Scientist: The target is a FIMAH domain-containing protein from Acrocarpospora corrugata: MQTVQTVKFSLWTSTDEISALIDRFKAERKLTPAAAVKLQVRSARVMVSEDKGRERDKKKIVKKLERFVEAVNDPKIVSDAQIKATLLRDANALIVENGGTPEN

The starting nanobody, numbered sequentially, is: EVQLVESGGGLVQAGGSLRLSCAASGRTFSILAMGWFRQAPGKERTFVARISWKSGRTYYADSVKGRFTISRDNAKNTVYLQMNSLKPEDTAIYYCAARDLSSIIPIPQYWGQGTQVTVSS

Predicted structure:
């Protein structure tokens, strides 16, 4: 069995990848422009903490990621189940990487 | 699909340098990130470096920080790994990896064939 847990998660997502996913879903018309803006604003707040952040900023990063997750879970913002699942997987991976517990 | 081809591996003395290249072809417009893993004999494949597609942010394993630099040429869909101050423990097969938009999980889905790097003392 390949050791799956240590190499794959922490290395292959960031707020840059999340922002690119939002852009793609908007371009495919699976998010309205307004929904994409709401998600990008919350993603940008995480990115600011990541840029400043060392170990001591991890709780702040987690709280901002939880705000992003709240928006993804709002059916008025994200109505497509596959889009929701995709964004949640990346966001939850970052939450776990920063020492948090994913809610959904 | 995306195809990845590595080059630039070889034998080098400790303290030396090598530059690895990885050229991507196929559906390259959908790439989210590219980077490098390595696998020493009998060991797990471990992360080395990656570069994010949108803004070009770079990430490094602690064991290579300050010695290795990842970069990319967007026009050529190619990433580079400049490896300086090489040590015998850097000896491994180096694999190029990519994550793209069709990959809804945060792991790489495309892998190159690998290129051998051997650092002699």
């Amino acid at each position: 069995m390949q050791t799956v847990q240590t190499v794959k998660f922490s290395l292959w997502t960031s707020t840059d990848e999340i922002s690119a996913l939002i852009d793609r879903f908007k371009a495919e018309r699976k998010l309205t422009p307004a929904a994409a803006v709401k998600l990008q604003v919350r993603s940008a707040r995480v990115m600011v903490s990541e840029d400043k952040g060392r170990e001591r900023d991890k709780k702040k990063i987690v709280k901002k990621l939880e705000r992003f997750v709240e928006a993804v879970n709002d059916p008025k913002i994200v109505s497509d189940a596959q889009i929701k699942a995709t964004l949640l997987r990346d966001a939850n991976a970052l939450i776990v990487e920063n020492g948090g517990t994913p809610e959904n | 699909e995306v195809q990845l081809v590595e080059s630039g591996g070889g034998l080098v003395q400790a303290g030396g340098s090598l530059r690895l290249s990885c050229a991507a072809s196929g559906r390259t417009f959908s790439i989210l990130a590219m980077g490098w893993f390595r696998q020493a004999p009998g060991k797990e494949r471990t992360f080395v470096a990656r570069i994010s597609w949108k803004s070009g942010r770079t990430y490094y394993a602690d064991s290579v920080k300050g010695r290795f630099t990842i970069s990319r040429d967007n026009a050529k869909n190619t990433v580079y790994l400049q490896m300086n101050s090489l040590k015998p423990e850097d000896t491994a097969i180096y694999y190029c990896a990519a994550r793209d938009l069709s990959s809804i999980i945060p792991i790489p889905q495309y892998w190159g064939q690998g290129t051998q790097v051997t650092v002699s003392s």

All structures and binding effects here are computed predictions, not laboratory measurements.

In CDR1, M34 grazes target W12. Is it true that M34I changes binding very little?

Colleague: Yes, predicted binding is about the same. Isoleucine also just grazes W12, so the starting design remains the reference.

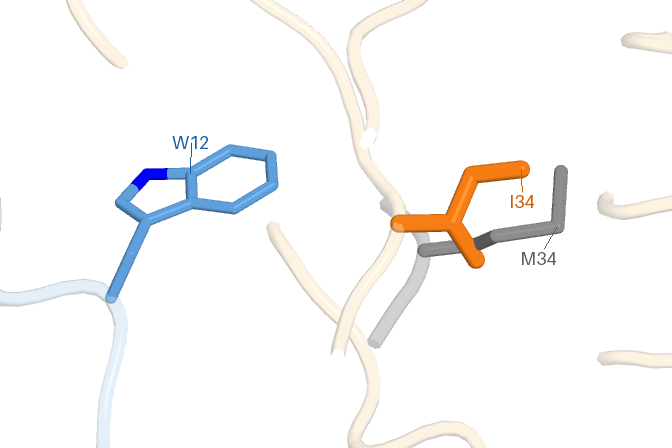
M34I beside target W12, with the old side chain gray, the new one orange and target residues blue. Here and below, any dashes link polar atoms that lie close in one sampled model; only those that persist from model to model count as bonds in the text.

Scientist: In CDR3, R99 packs against target W12, hydrogen-bonds its backbone and pairs with target D90, while L101 rests on target L21 and R24. How does R99N+L101R affect affinity?

Colleague: Predicted affinity falls, and no reliable pose emerges. Losing the salt bridge or placing arginine near R24 could be responsible.

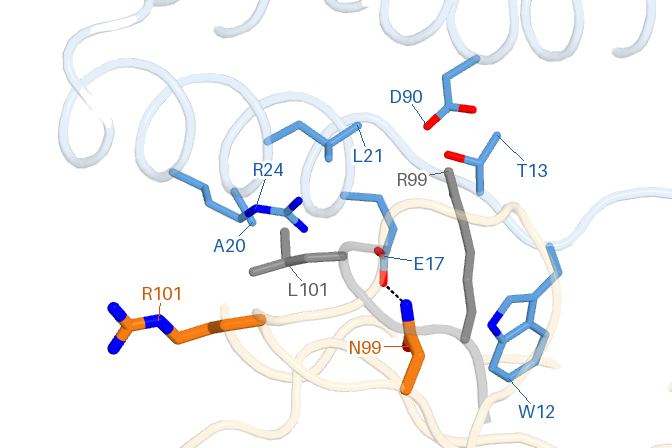
R99N+L101R with target W12, L21, R24 and D90.

Scientist: CDR2's Y59 brushes target S14. Would Y59F cost binding?

Colleague: No, predicted binding improves, and this becomes the reference. Phenylalanine packs against S14, perhaps settling closer without the hydroxyl.

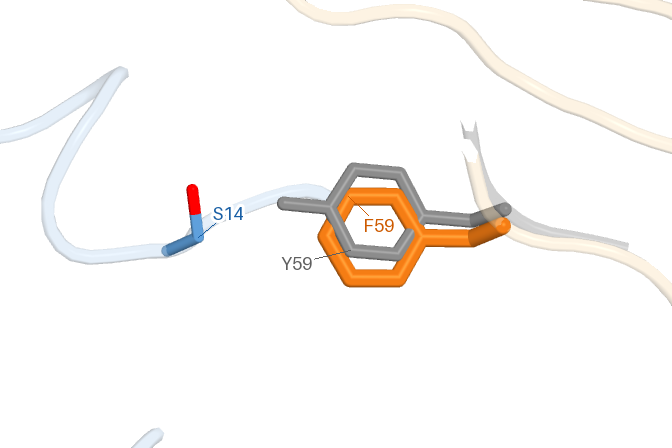
Y59F beside target S14.

Scientist: CDR2's R50 lies against target W12 and hydrogen-bonds the target T13 backbone, while CDR3's S103 has no steady contact. Does R50Y+S103T leave binding much the same?

Colleague: No, predicted binding deteriorates sharply, leaving the pose uncertain. Tyrosine probably cannot reproduce arginine's hydrogen bonding, though S103T may contribute.

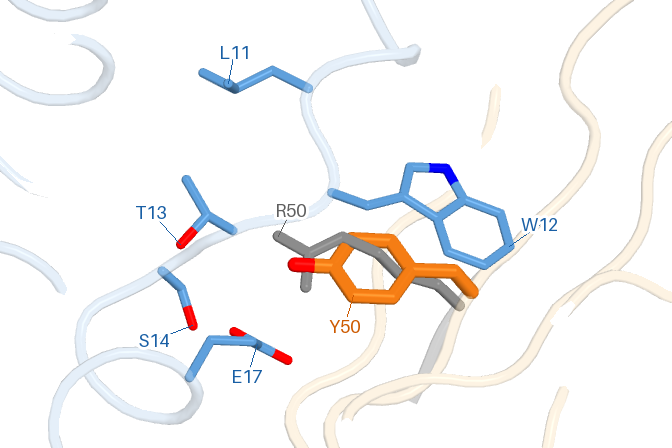
R50Y near target W12 and T13.

Scientist: CDR1's L32 packs against target L21. What does L32R do?

Colleague: Predicted affinity decreases. Arginine only skims target E17, and binder K54 loses target S19 and A20. Giving up a hydrophobic contact without gaining a salt bridge likely hurts.

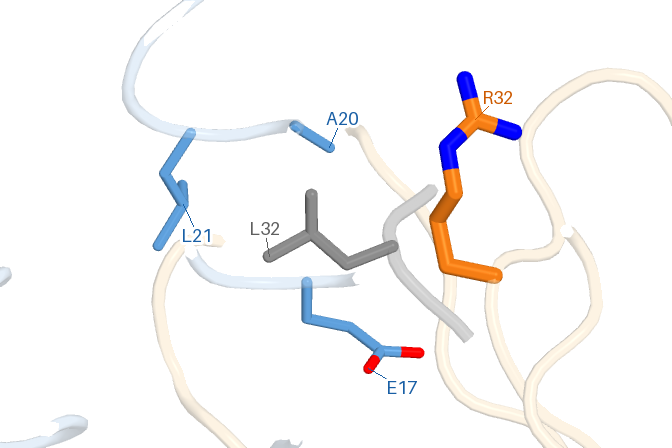
L32R with target E17, A20 and L21.

Scientist: M34 grazes target W12, and CDR2's G56 grazes target D16. Would M34W+G56H weaken binding?

Colleague: Yes, in the prediction. Tryptophan adds no packing, histidine finds no steady partner, and the backbones of binder K54 and S55 lose their hydrogen bonds to D16. Either bulkier residue might disturb the loops.

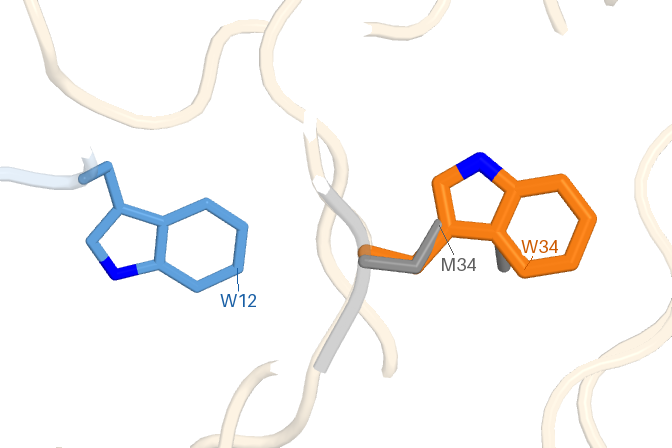
M34W beside target W12.

Scientist: R99 holds target W12 and D90. CDR3's P106 packs on target L11, T13 and R89, with a backbone hydrogen bond to W12. Does R99K+P106V make little difference?

Colleague: Predicted binding is far worse, with no dependable pose. Proline's rigidity may hold the backbone against W12, but this design cannot separate the mutations.

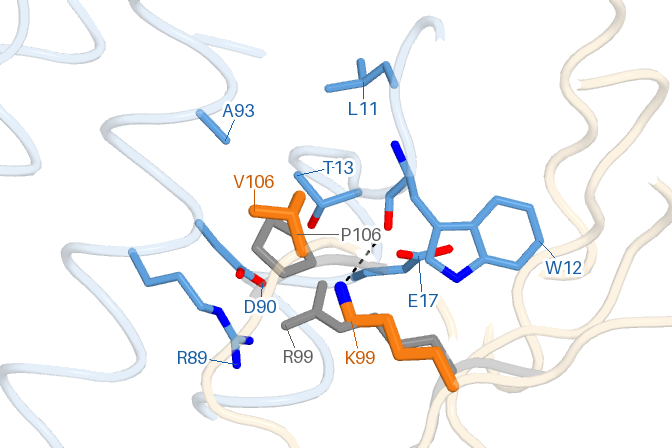
R99K+P106V with target L11, W12, T13, R89 and D90.

Scientist: With R99 on target W12 and D90, and L101 on target L21 and R24, how does R99K+L101G affect affinity?

Colleague: Predicted affinity rises greatly, making this the reference. The pose shifts: K99 keeps W12 but pairs with target E17, while G101 barely contacts the target. Binder R50 gains a salt bridge to target E97, and binder W53 packs on target D16 and E17. Removing leucine may make room for this arrangement, though neither mutation earns the credit alone.

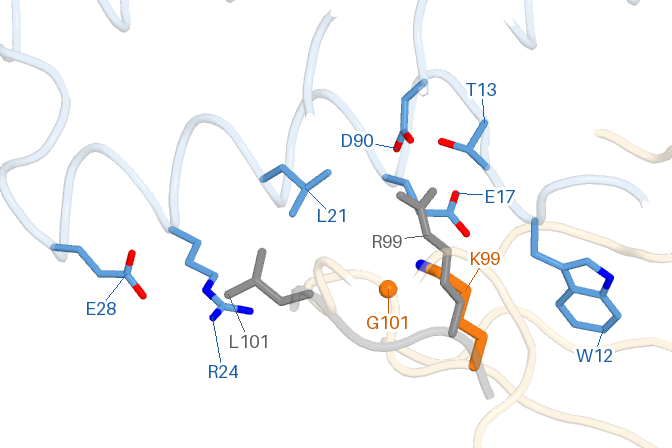
R99K+L101G with target W12, E17, L21, R24 and D90.

Scientist: CDR1's A33 sits against target W12, and P106 touches target L11, W12 and R89. Would A33F+P106G cost binding?

Colleague: Yes, the predicted loss is large. The binder shifts, F33 lies on target D16 and E17, and binder R50 loses target E97. G106 hydrogen-bonds W12 and E17, but proline's packing is gone. Crowding at 33 or a looser CDR3 could explain it.

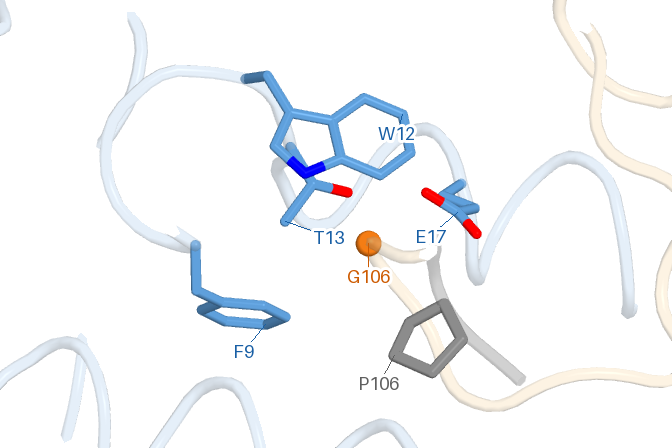
P106G near target W12 and E17, with the old binder overlaid on the new pose.

Scientist: CDR2's S55 hydrogen-bonds target D16 through backbone and side chain, and K99 touches target W12 and E17. Is S55M+K99R roughly neutral?

Colleague: No, predicted binding declines. Methionine packs on target D16 and M47 but loses serine's side-chain hydrogen bond. The pose shifts, R99 returns to target D90, and binder R50 loses target E97. Either mutation may unsettle the polar contacts.

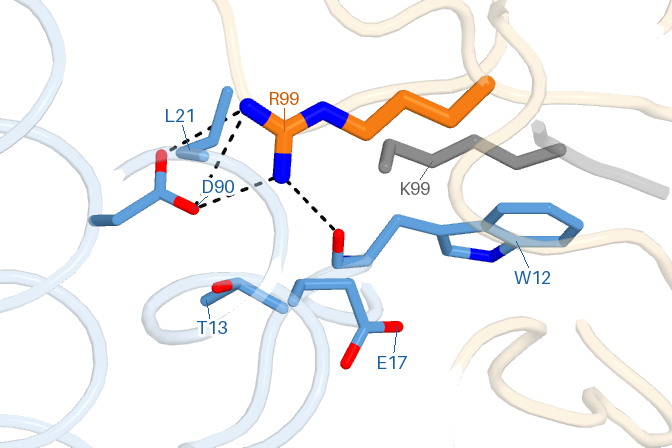
K99R with target W12, E17 and D90.

Scientist: CDR1's G35 and CDR3's I107 both lightly touch target W12. What is the effect of G35M+I107K?

Colleague: Predicted affinity drops steeply. Both new side chains pack on W12, but the pose shifts and binder A33, F47 and R50 lose it. The new residues seem to crowd the pocket that holds this tryptophan.

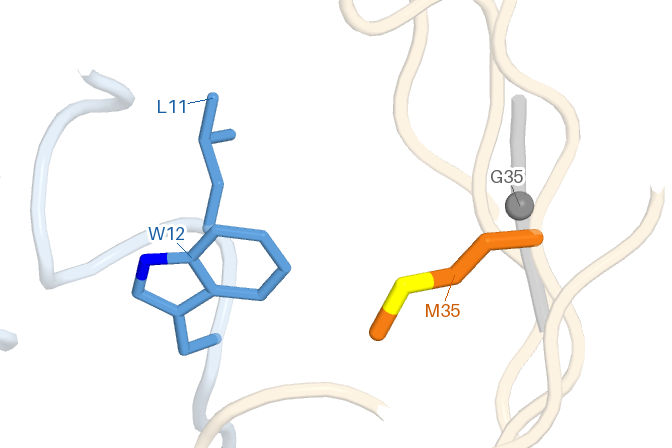
G35M with target L11 and W12.

Scientist: R50 contacts target S10, W12, T13 and E97. CDR3's I104 packs on target F25 and T86, and its backbone hydrogen-bonds target R89. Does R50S+I104V sacrifice binding?

Colleague: Yes, heavily, by prediction. Serine keeps only the W12 packing, while valine trades T86 for target L21. Losing arginine's hydrogen bonds and salt bridge is the likelier cause, though it isn't isolated.

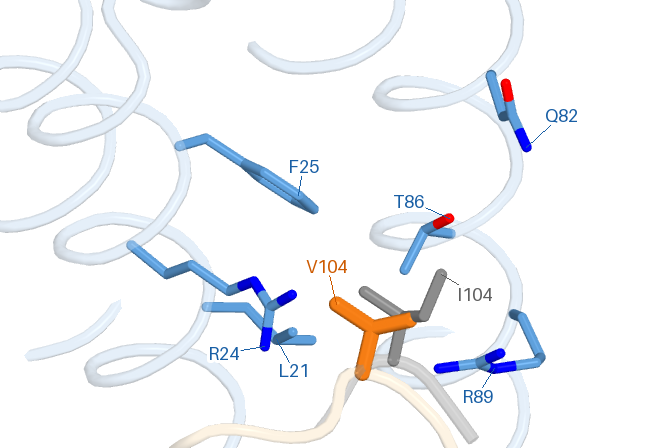
I104V with target L21, F25, T86 and R89.

Scientist: S55 hydrogen-bonds target D16. Does S55Q, another polar residue, change little?

Colleague: No, predicted binding is much weaker. Glutamine hydrogen-bonds target T15 and merely packs on D16, which binder S52 also loses. As with methionine, a longer side chain seems unable to replace serine's close-range hydrogen bond.

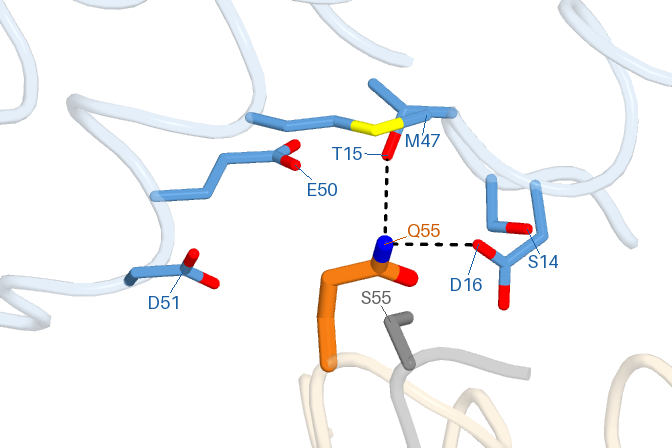
S55Q beside target T15 and D16.

Scientist: CDR3's A97 packs against target W12, and G101 skims target E17 and A20. How does A97F+G101H fare?

Colleague: Predicted affinity falls sharply, and the pose is unresolved. Phenylalanine may take the space W12 needs, or histidine may obstruct the fit that glycine allows.

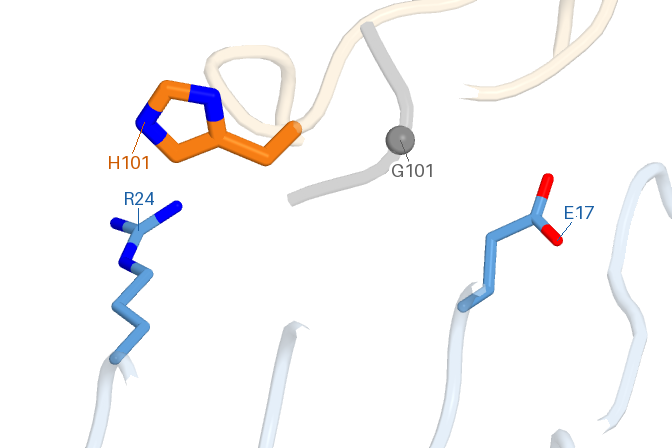
G101H near target E17 and R24, with the variant overlaid on the earlier pose.

Scientist: CDR2's R57 forms salt bridges with target E50 and D51 and hydrogen-bonds the target M47 backbone. In CDR3, S102's backbone hydrogen-bonds target R24. Would R57Y+S102K cost binding?

Colleague: Yes, a loss is predicted. K102 keeps the backbone bond, but the pose shifts and tyrosine moves to target L94, E97 and N98. These contacts probably fail to repay the lost salt bridges, although S102K may also matter.

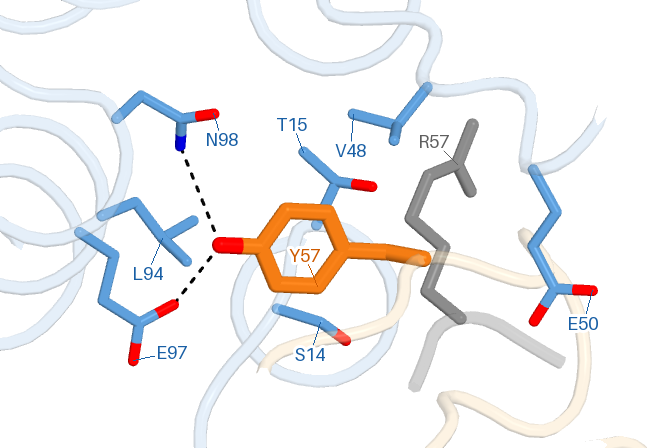
R57Y with target E50, L94, E97 and N98.

Scientist: R57 pairs with target E50 and D51, and F59 now rests on target E97. Does R57D+F59L leave binding nearly unchanged?

Colleague: No, predicted binding deteriorates greatly. Leucine still packs on E97, but aspartate brings negative charge near E50 and E97. Repulsion is the likely problem, though a cost from F59L cannot be excluded.

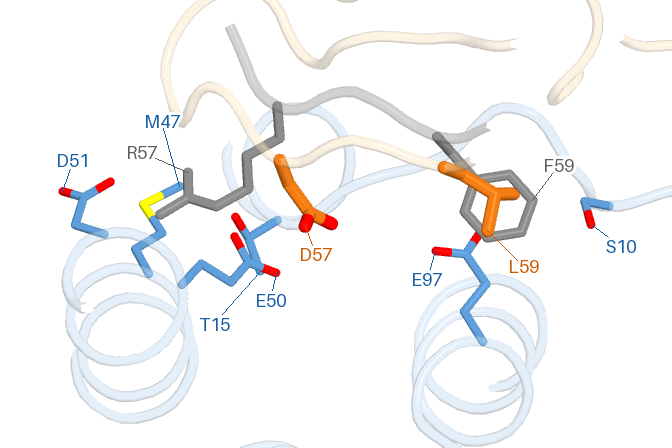
R57D+F59L with target E50, D51 and E97.

Scientist: Which design is best overall, and what does this target want?

Colleague: The best carries Y59F+R99K+L101G. It is predicted to bind far better than the start, with a moderately confident interface: EVQLVESGGGLVQAGGSLRLSCAASGRTFSILAMGWFRQAPGKERTFVARISWKSGRTFYADSVKGRFTISRDNAKNTVYLQMNSLKPEDTAIYYCAAKDGSSIIPIPQYWGQGTQVTVSS

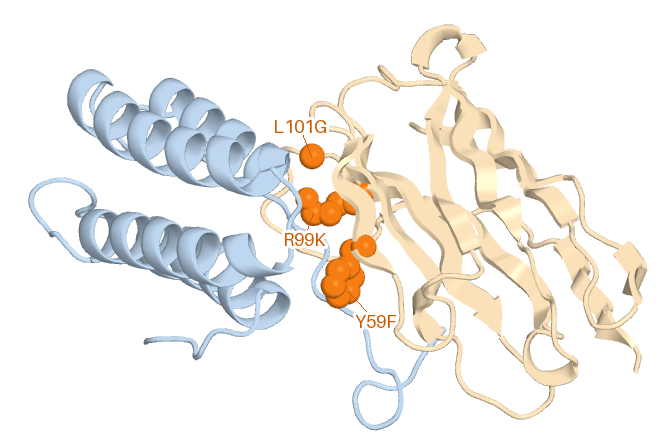
The final complex, with the target pale blue, the binder pale orange and the mutated side chains as orange spheres.

The predictions favor a roomy pocket for target W12, with small binder residues A33, G35 and A97 alongside F37, F47, P106 and P108. They favor positive charges facing the target's acidic residues: R50 at E97, R57 at E50 and D51, and K99 at E17, paired with glycine at binder position 101. Binder S52 and S55 supply short hydrogen-bonding side chains for target D16, binder I104 covers target F25 and T86, and phenylalanine is preferred to tyrosine at binder position 59.

They disfavor lengthening S55 and, less certainly because those mutations come in pairs, crowding the W12 pocket, replacing P106, or removing the positive charge at 50 or 57.